Q: What are the two sequences?

A: The target is a DUF6011 domain-containing protein from Streptomyces, possibly just one domain of it: MSTVPFGRYTDAQFGVPRAMVDLVENGYYAVREAEHSDWVFLRVSRPDSGQHKDHIKIQSQHGERLKLVCLVLPPESSVGYSVINGQVKDLIITLVVNPKMAAVQYGREVGQCCRCGKPLTDNRSRHYGIGPECEKYWPDIIELVDEDEELAKLREDDEEEHEPYF

The starting binder is an antibody Fv: VH: EVKLEESGGGLVQAGGSMKLSCVASGFTSNSYPMNWVRQSPEKGLEWVAEIKSKAKNYATHYAESVKGRFSISRDDSRSTVYLQMNNLRAEDTGIYYCTREDLISNHLRYYWGQGTSVTVSS VL: DIVLTQSPASLAVSPGQRATISCRPSESDPVKAFLSMNWFQQKPGQPPKLLIYAAVLRASGVPARFTGSGSGTDFSLNIHPMEEDDIAMYFCQQKKGSPITFGGGTKLEIK

Predicted starting complex, target first:
Amino acid sequence: MSTVPFGRYTDAQFGVPRAMVDLVENGYYAVREAEHSDWVFLRVSRPDSGQHKDHIKIQSQHGERLKLVCLVLPPESSVGYSVINGQVKDLIITLVVNPKMAAVQYGREVGQCCRCGKPLTDNRSRHYGIGPECEKYWPDIIELVDEDEELAKLREDDEEEHEPYF
Amino acid sequence: EVKLEESGGGLVQAGGSMKLSCVASGFTSNSYPMNWVRQSPEKGLEWVAEIKSKAKNYATHYAESVKGRFSISRDDSRSTVYLQMNNLRAEDTGIYYCTREDLISNHLRYYWGQGTSVTVSS
Amino acid sequence: DIVLTQSPASLAVSPGQRATISCRPSESDPVKAFLSMNWFQQKPGQPPKLLIYAAVLRASGVPARFTGSGSGTDFSLNIHPMEEDDIAMYFCQQKKGSPITFGGGTKLEIK
């Protein structure tokens, strides 16, 4: 896994065009360095005001706390990225490869809506990882889960494990 | 142990027909597209055809050089992909690989078979 | 069709030194080209093996001495330090949409 030092980078220095990250919608995402590594949970947001107005904020989620790891600067800036936590580059690239699948993984792993972060309270929403109001904006989520034979099976296993323990 | 195994190659006269098979084993899902790619010393690697999964209605795509002559199909119950090759030409000579790509937790796995040799004689 | 122009066609590198292989697509779309660029290694008598995808991500089990870079019209594969086990053919591939196309290949040898 590649790391970058803390600091400010042009798109060329960072090695990722900002346009790729700009295609990632606001929401919550699960990514990991390798297939069997621990999940890293990311929040992507675009503040309307304050010191990070017109930036893309990428934060890591640790329980209920959010820690800023990277800022993506507006396109008029000659600086593309401000890296605050040094192991972000490969995670950002992994995110942009298929953001909607990363969102599905977040919703299913965390039990919170991958678009808005609210708790998922019914079996259907927990199966898809997205709440009923938010799925109207992200119809791809439904297709991704239904069309993946392995994810469809996990929905059935999740229902069977719904029985109480201790 | 995932594995792709091609078969059905050999020697064929120009204008003839041949059908290749690719058996996939050890995969947990058929939710991914399958492809044929060929290789020759003269032209290197050339993509030939793609077939999408059931979820994409088994949509097919072909390289321009084979369009109208080749037909890709799949039988998910047998975990097999086929390439029917008609009206074969000398330039179709090469090693034919079956390929599959799986995107697992946004990590790409890309599989190739060992290939089956096709020689088209004039 | 996107043509991938790979250079050089052949390259000899001493062990421990740097090998650099270039791939230039005939068209550029920064997002499509970056996300769709793959690199493969092919050793004699074997099928190709994925090294790099999405221009810069190493496939599982690929050593850190292999790095990919680039955007738009200029992509590269770097091998540093060069090892004897890296003697192979190397191909770039563009796979987003149809048709899928490959570079012409680069033969990498020990100097």
């Amino acid at each position: 896994m590649s790391t970058v030092p803390f600091g400010r980078y042009t798109d060329a220095q960072f090695g990722v065009p900002r346009a790729m990250v700009d295609l990632v919608e606001n929401g919550y995402y699960a990514v990991r360095e390798a297939e069997h590594s621990d999940w890293v949970f990311l929040r992507v947001s675009r503040p309307d005001s304050g010191q990070h107005k017109d930036h893309i904020k990428i934060q890591s989620q640790h329980g209920e706390r959010l820690k800023l790891v990277c800022l993506v600067l507006p396109p008029e800036s000659s600086v593309g990225y401000s890296v605050i936590n040094g192991q972000v580059k490969d995670l950002i690239i992994t995110l942009v490869v298929n953001p909607k699948m990363a969102a599905v993984q977040y919703g299913r792993e965390v039990g919170q809506c991958c678009r808005c972060g609210k708790p998922l309270t019914d079996n259907r929403s927990r199966h898809y990882g997205i709440g009923p109001e938010c799925e109207k904006y992200w119809p791809d989520i439904i297709e991704l889960v239904d069309e993946d034979e392995e994810l469809a099976k996990l929905r059935e296993d999740d229902e069977e494990e719904h029985e109480p323990y201790f | 142990e995932v594995k792709l195994e091609e078969s059905g190659g050999g020697l064929v006269q120009a204008g003839g027909s041949m059908k290749l098979s690719c058996v996939a084993s050890g995969f947990t899902s058929n939710s991914y597209p399958m492809n044929w790619v060929r290789q020759s010393p003269e032209k290197g690697l050339e993509w030939v055809a793609e077939i999408k999964s059931k979820a994409k209605n088994y949509a097919t795509h072909y390289a321009e050089s084979v369009k109208g002559r080749f037909s890709i199909s799949r039988d998910d119950s047998r975990s097999t992909v086929y390439l029917q090759m008609n009206n074969l030409r000398a330039e179709d000579t090469g090693i034919y690989y079956c390929t599959r790509e799986d995107l697992i937790s946004n990590h790409l796995r890309y599989y190739w078979g060992q290939g089956t040799s096709v020689t088209v004689s004039s | 069709d996107i043509v991938l122009t790979q250079s050089p066609a052949s390259l000899a590198v001493s062990p421990g030194q740097r090998a650099t292989i270039s791939c230039r697509p005939s068209e550029s779309d920064p997002v499509k080209a970056f996300l769709s660029m793959n690199w493969f290694q092919q050793k004699p008598g074997q099928p190709p093996k994925l090294l790099i995808y999405a221009a810069v991500l190493r496939a599982s089990g690929v050593p850190a001495r292999f790095t990919g870079s680039g955007s738009g019209t200029d992509f590269s594969l770097n091998i540093h330090p060069m090892e004897e086990d890296d003697i192979a053919m190397y191909f770039c591939q563009q796979k987003k949409g149809s048709p899928i196309t490959f570079g012409g290949g680069t033969k990498l040898e020990i100097k």

Measured data play no part here, as every structure and outcome is predicted.

Q: Where does the antibody sit?

A: I'll mark heavy and light chain residues H: and L:, numbered sequentially along each chain, and leave target residues unprefixed. The light chain covers a hydrophobic, mostly helical patch around M20, I93 and V96. CDR-H3 reaches R32 to E35, W39 and T94 to N98, while CDR-H1 and CDR-H2 face an acidic stretch around E147 and E149.

Q: Trial 1 is H:Y32R, at a CDR-H1 tyrosine with no steady target contact. Is it predicted to bind more tightly than the start?

A: No, much more weakly, and the complex cannot be placed reliably. The tyrosine's contacts don't explain this. The start remains the incumbent, the best design so far.

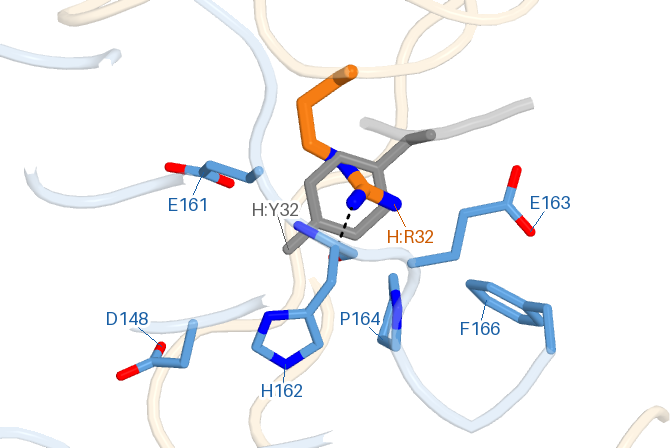
H:Y32R near target D148 and E161 to P164, with the old side chain gray, the new one orange and target residues blue. Dashes in these pictures mark polar contacts in a single prediction; a bond that most other predictions lack is treated as absent in the text.

Q: Trial 2 combines H:S29G, H:Y32F, H:A55L and L:R58F. H:S29 grazes E149, H:Y32 has no steady partner, H:A55 rests against E147, and L:R58 brushes M1 and S2. What is the expected affinity change?

A: A decrease, with no dependable binding geometry. Leucine may be a poor neighbour for E147, but the four edits cannot be separated.

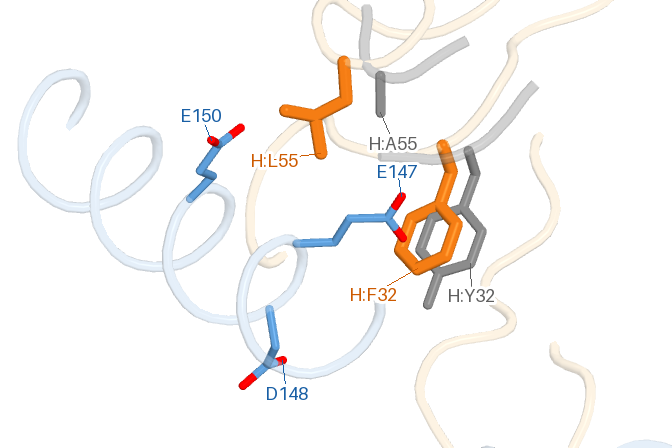
H:A55L and H:Y32F with target E147, D148 and E150.

Q: Trial 3 makes H:S31K, H:I104K, L:F34Q and L:L35F. H:S31 hydrogen-bonds to the E149 backbone and H:I104 skims E35. In CDR-L1, L:F34 lies against P17 and M20, and L:L35 against M20, V96 and V97. Stronger or weaker in the prediction?

A: Far weaker, and the docking is uncertain. Putting polar glutamine and a bulkier ring on the hydrophobic patch could spoil the fit, though the heavy chain edits may contribute.

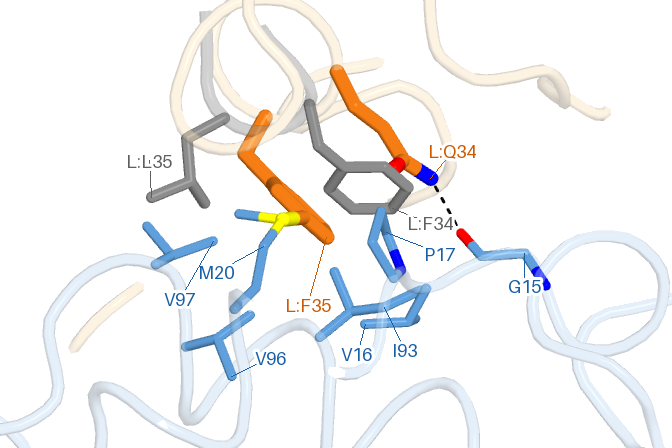
L:L35F and L:F34Q with target P17, M20, V96 and V97.

Q: Trial 4 brings H:A55P, H:L103I, H:S105T and L:A54S. H:A55 touches E147, H:L103 sits on V97, H:S105 hydrogen-bonds to R32 beside W39, and L:A54 just reaches V97. Is tighter binding predicted?

A: No, it is much weaker, without a trustworthy arrangement. Isoleucine and threonine branch next to the backbone and might distort CDR-H3, but no edit is isolated.

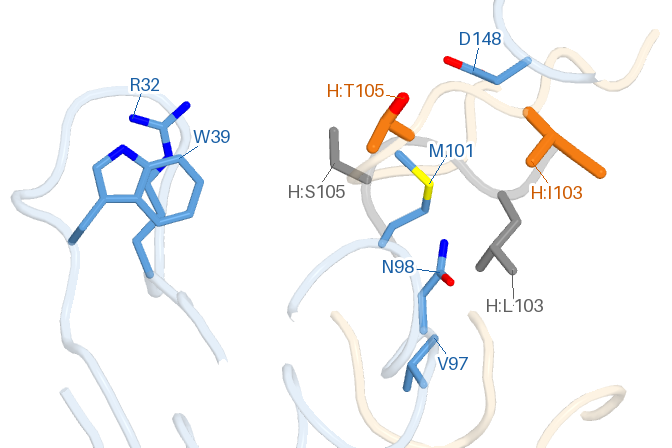
H:S105T and H:L103I with target R32, W39, V97 and N98.

Q: Trial 5 is H:H107Y. This CDR-H3 histidine hydrogen-bonds to the backbone of R32 and E33 and nestles against R32 to A34. How is affinity expected to change?

A: It falls. Tyrosine touches A34 and E35 but makes neither hydrogen bond. The antibody shifts: L:L57 gains V97, while H:A55 leaves E147, H:L103 leaves V97 and H:S105 loses its bond to R32. The compact imidazole probably suits that backbone better than a longer phenol.

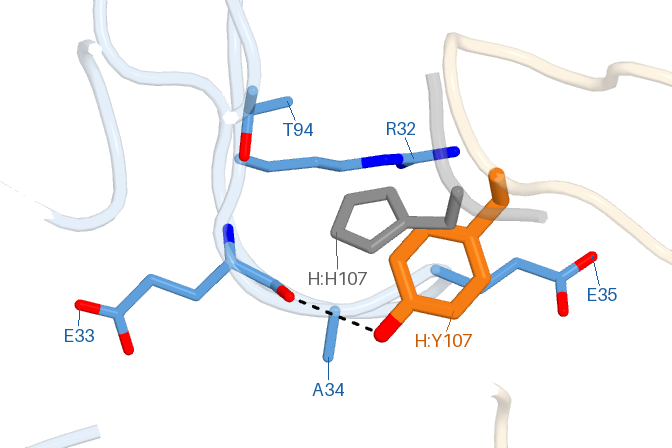
H:H107Y with target R32 to E35 and T94.

Q: Trial 6 combines H:N30K, H:S105D, L:M37L and L:A59H. H:N30 has a backbone hydrogen bond with E149, H:S105 meets R32 and W39, and neither light chain residue has a steady contact. Would you predict a stronger or weaker binder?

A: Stronger, and it becomes the incumbent. H:D105 forms a salt bridge with R32 and stays against W39. H:K30 keeps the backbone bond, and the light chain pair still has no steady partner. H:N106 gains V97, and H:H107 trades packing on R32 for T94. The new charge pair is a plausible cause, though all four edits share the result.

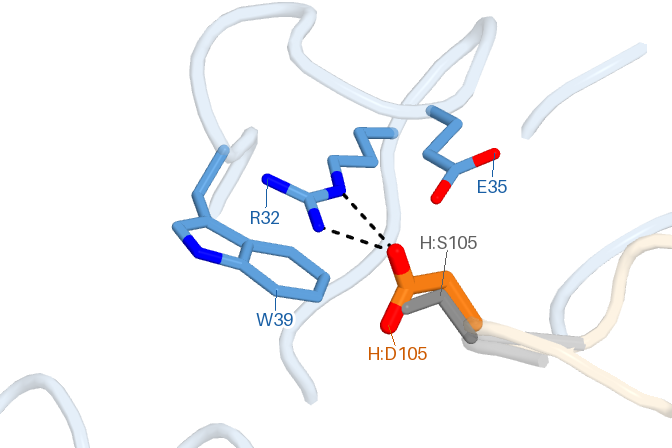
H:S105D with target R32, E35 and W39.

Q: Trial 7 makes H:T28S, H:I104Q, L:L35N and L:A54P. H:T28, H:I104 and L:A54 only brush E150, E35 and V97 respectively, while L:L35 presses on M20 and V96. Does the prediction show tighter binding?

A: No, far weaker, with no clear placement. Asparagine may match that greasy surface poorly, or proline may strain CDR-L2.

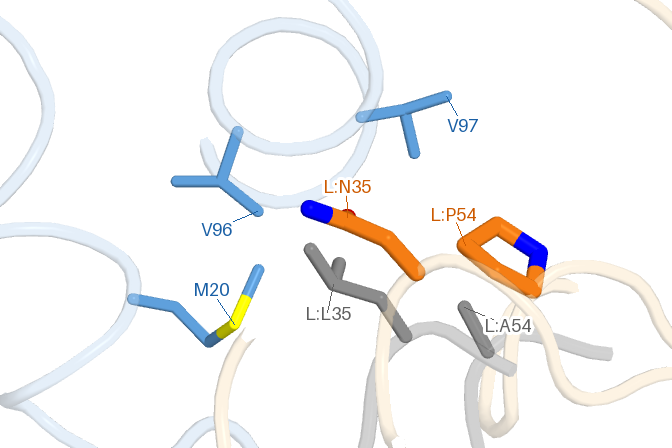
L:L35N and L:A54P with target M20, V96 and V97.

Q: Trial 8 pairs H:A55R with H:H107R. The alanine touches E147, and the histidine bonds to the R32 and E33 backbone and contacts E33 and T94. What affinity change is expected?

A: A decrease. The binder moves, and H:R55 meets E160 instead of E147. H:R107 keeps the R32 bond and E33 packing but loses the E33 bond and T94. Like tyrosine, arginine may be too long here, although H:A55R could also be responsible.

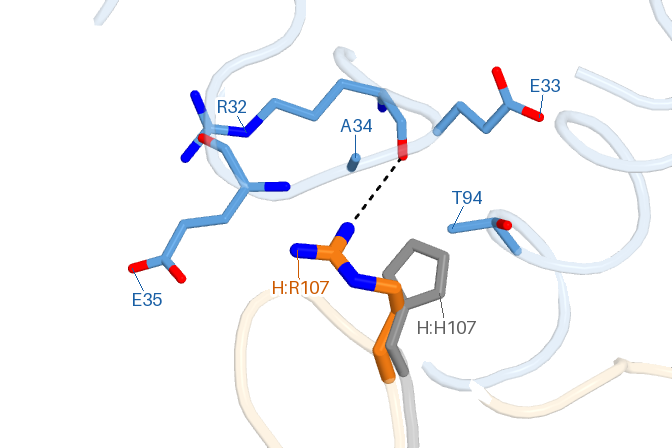
H:H107R with target R32 to E35 and T94.

Q: Trial 9 pairs H:T28K with H:S29R, at CDR-H1 residues that graze E150 and E149. Is the modelled binder stronger or weaker?

A: Stronger, so both edits join the incumbent. H:R29 forms a salt bridge with D148, and both new residues lie against E150. Long, positive side chains probably reach and complement acidic groups that the short ones could only skim.

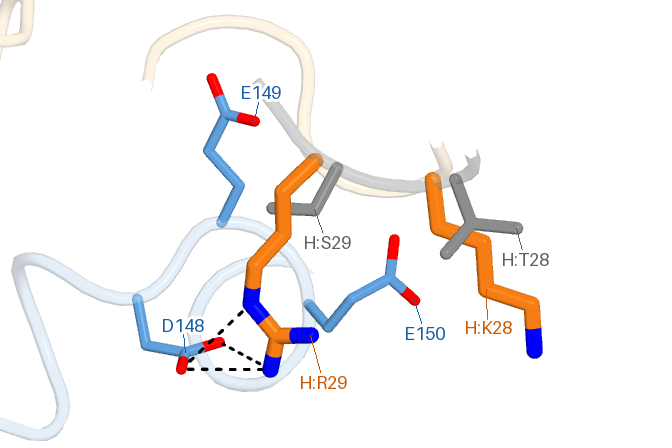
H:S29R and H:T28K with target D148, E149 and E150.

Q: Trial 10 is H:S31H, where serine has a backbone hydrogen bond with E149. Is it predicted to bind more tightly?

A: No, much more weakly. Histidine finds no steady contact, the antibody shifts, and L:L57 loses a contact with D90. The ring may disturb how CDR-H1 lies along the acidic stretch.

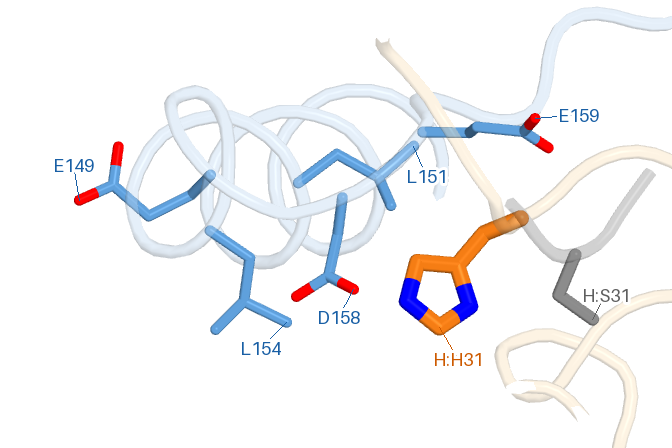
H:S31H with target E149, L151, L154, D158 and E159.

Q: Trial 11 makes H:Y32R on the present incumbent, where the tyrosine still has no steady contact. What is the expected affinity change?

A: An increase, and the edit is kept. The arginine has no steady partner either, and L:L57 loses D90, so contacts don't explain the gain. The same edit did badly in trial 1, which suggests its effect depends on the edits adopted since.

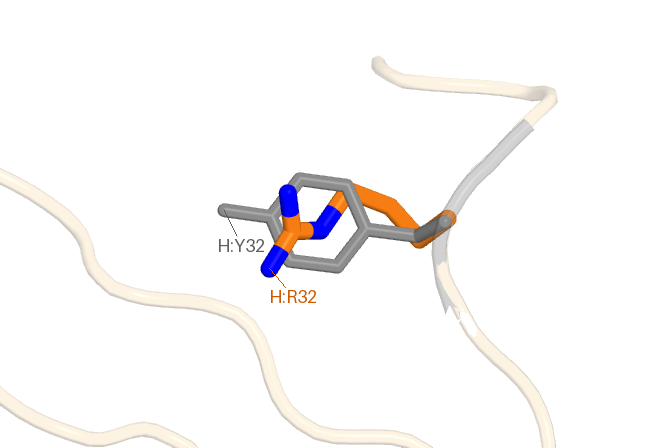
H:Y32R, with no target residue close enough to be drawn.

Q: Trial 12 is L:V31I, at a CDR-L1 valine resting on M20. Would you expect a stronger or weaker binder?

A: Neither; it is predicted to be comparable, and the incumbent stays. Isoleucine touches A19 and L23 as well as M20, while H:R29 loses its packing against E149. The extra methyl group seems tolerated without adding much.

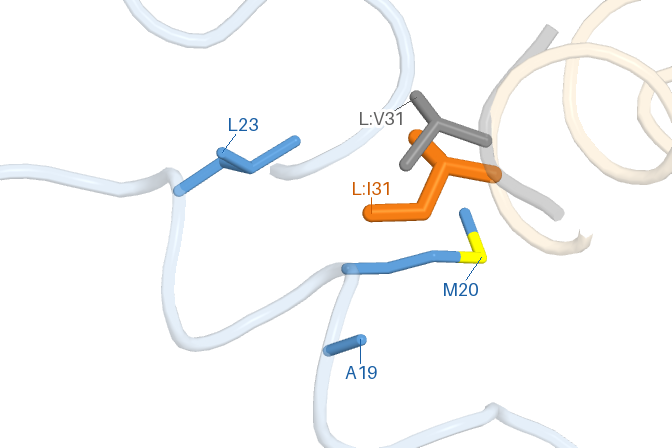
L:V31I with target A19, M20 and L23.

Q: Trial 13 combines H:S31Q, H:N106I, L:V31I and L:V56M. H:S31 bonds with E149, L:V31 touches M20 and L:V56 touches I93. H:N106 hydrogen-bonds to the T94 and N98 backbone and lies against both and V97. Is binding predicted to tighten?

A: No, it weakens greatly. H:I106 touches the target's V31, T94, M101 and A102 but loses both hydrogen bonds. H:Q31 keeps its backbone bond, L:I31 adds A19 and L23, and L:M56 adds G15. H:H107 gains A34, while H:L103 loses V97 and H:R29 its E149 packing. L:V31I was neutral alone, so suspicion falls on the others, especially the loss of asparagine's amide.

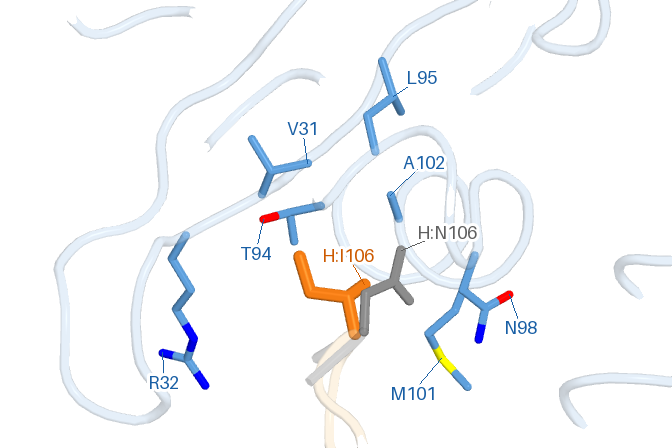
H:N106I with target V31, T94, N98, M101 and A102.

Q: Trial 14 makes H:L103H, H:D105L, L:F34K and L:L35I. H:L103 touches V97 and N98, H:D105 pairs with R32 beside W39, L:F34 covers P17 and M20, and L:L35 meets M20 and V96. What change in affinity is expected?

A: A large decrease, with no reliable model of the complex. Leucine cannot form the salt bridge, and histidine and lysine bring polarity to hydrophobic contacts. Any of these could matter.

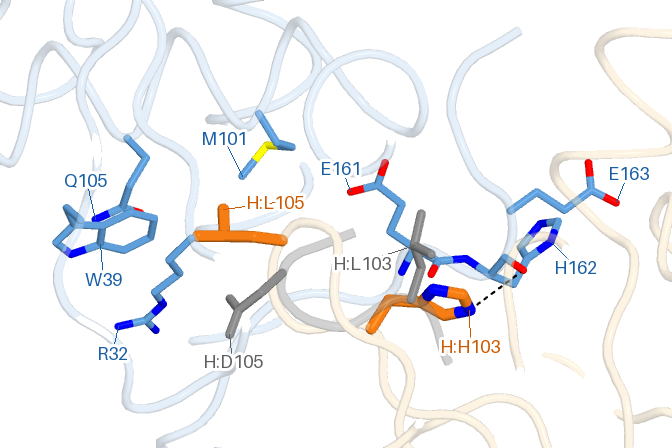
H:D105L and H:L103H with target R32, W39, M101 and Q105.

Q: Trial 15 is H:L103I alone, replacing the leucine against V97 and N98. Is the predicted binder stronger or weaker?

A: Far weaker. Isoleucine holds no steady contact. H:I104 gains E35, but packing is lost between H:K28 and E150, H:R29 and E149, and L:L35 and V96. Since the two residues are isomers, shape probably matters here, and this edit may have contributed in trial 4.

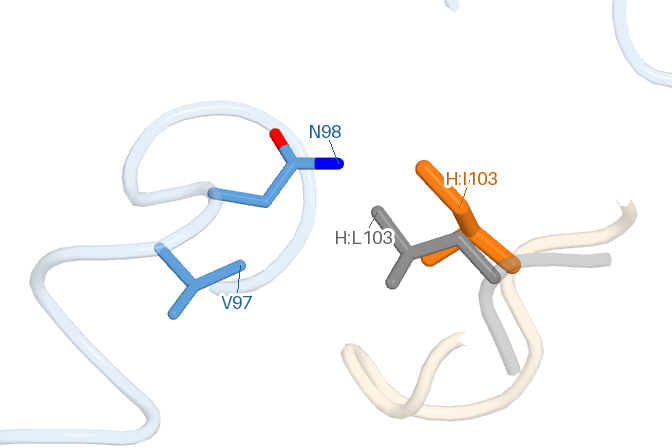
H:L103I with target V97 and N98.

Q: Which design is best overall?

A: The one from trial 11, predicted to bind far better than the start and with a confidently modelled interface. It carries H:T28K, H:S29R, H:N30K, H:Y32R, H:S105D, L:M37L and L:A59H: VH: EVKLEESGGGLVQAGGSMKLSCVASGFKRKSRPMNWVRQSPEKGLEWVAEIKSKAKNYATHYAESVKGRFSISRDDSRSTVYLQMNNLRAEDTGIYYCTREDLIDNHLRYYWGQGTSVTVSS VL: DIVLTQSPASLAVSPGQRATISCRPSESDPVKAFLSLNWFQQKPGQPPKLLIYAAVLRHSGVPARFTGSGSGTDFSLNIHPMEEDDIAMYFCQQKKGSPITFGGGTKLEIK

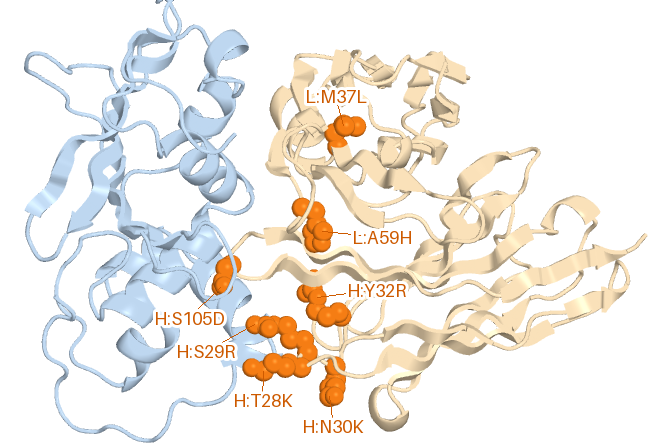
The final complex, with the target pale blue, the binder pale orange and side chains that differ from the start as orange spheres.

Q: What does this target want from a binder?

A: The predictions favor positive side chains along its acidic stretch: H:K28 at E150, H:R29 at D148, and the original H:K56 at E143 and E147. H:K30 and H:S31 hold E149 through backbone hydrogen bonds. In CDR-H3, they favor acidic H:D105 opposite R32, basic H:R109 opposite E35, leucine's shape at H:103 against V97, and compact hydrogen bonders, H:N106 and H:H107, against the target backbone. Hydrophobic L:V31, L:F34, L:L35, L:V56 and L:L57 cover M20, I93 and V96.

They disfavor isoleucine at H:103, tyrosine at H:107 and histidine at H:31. Enlarging H:A55 and putting polar residues at L:34 or L:35 also look risky, though those edits came only in combinations. Positive charge is not favored everywhere, and even H:Y32R helps only in the later design.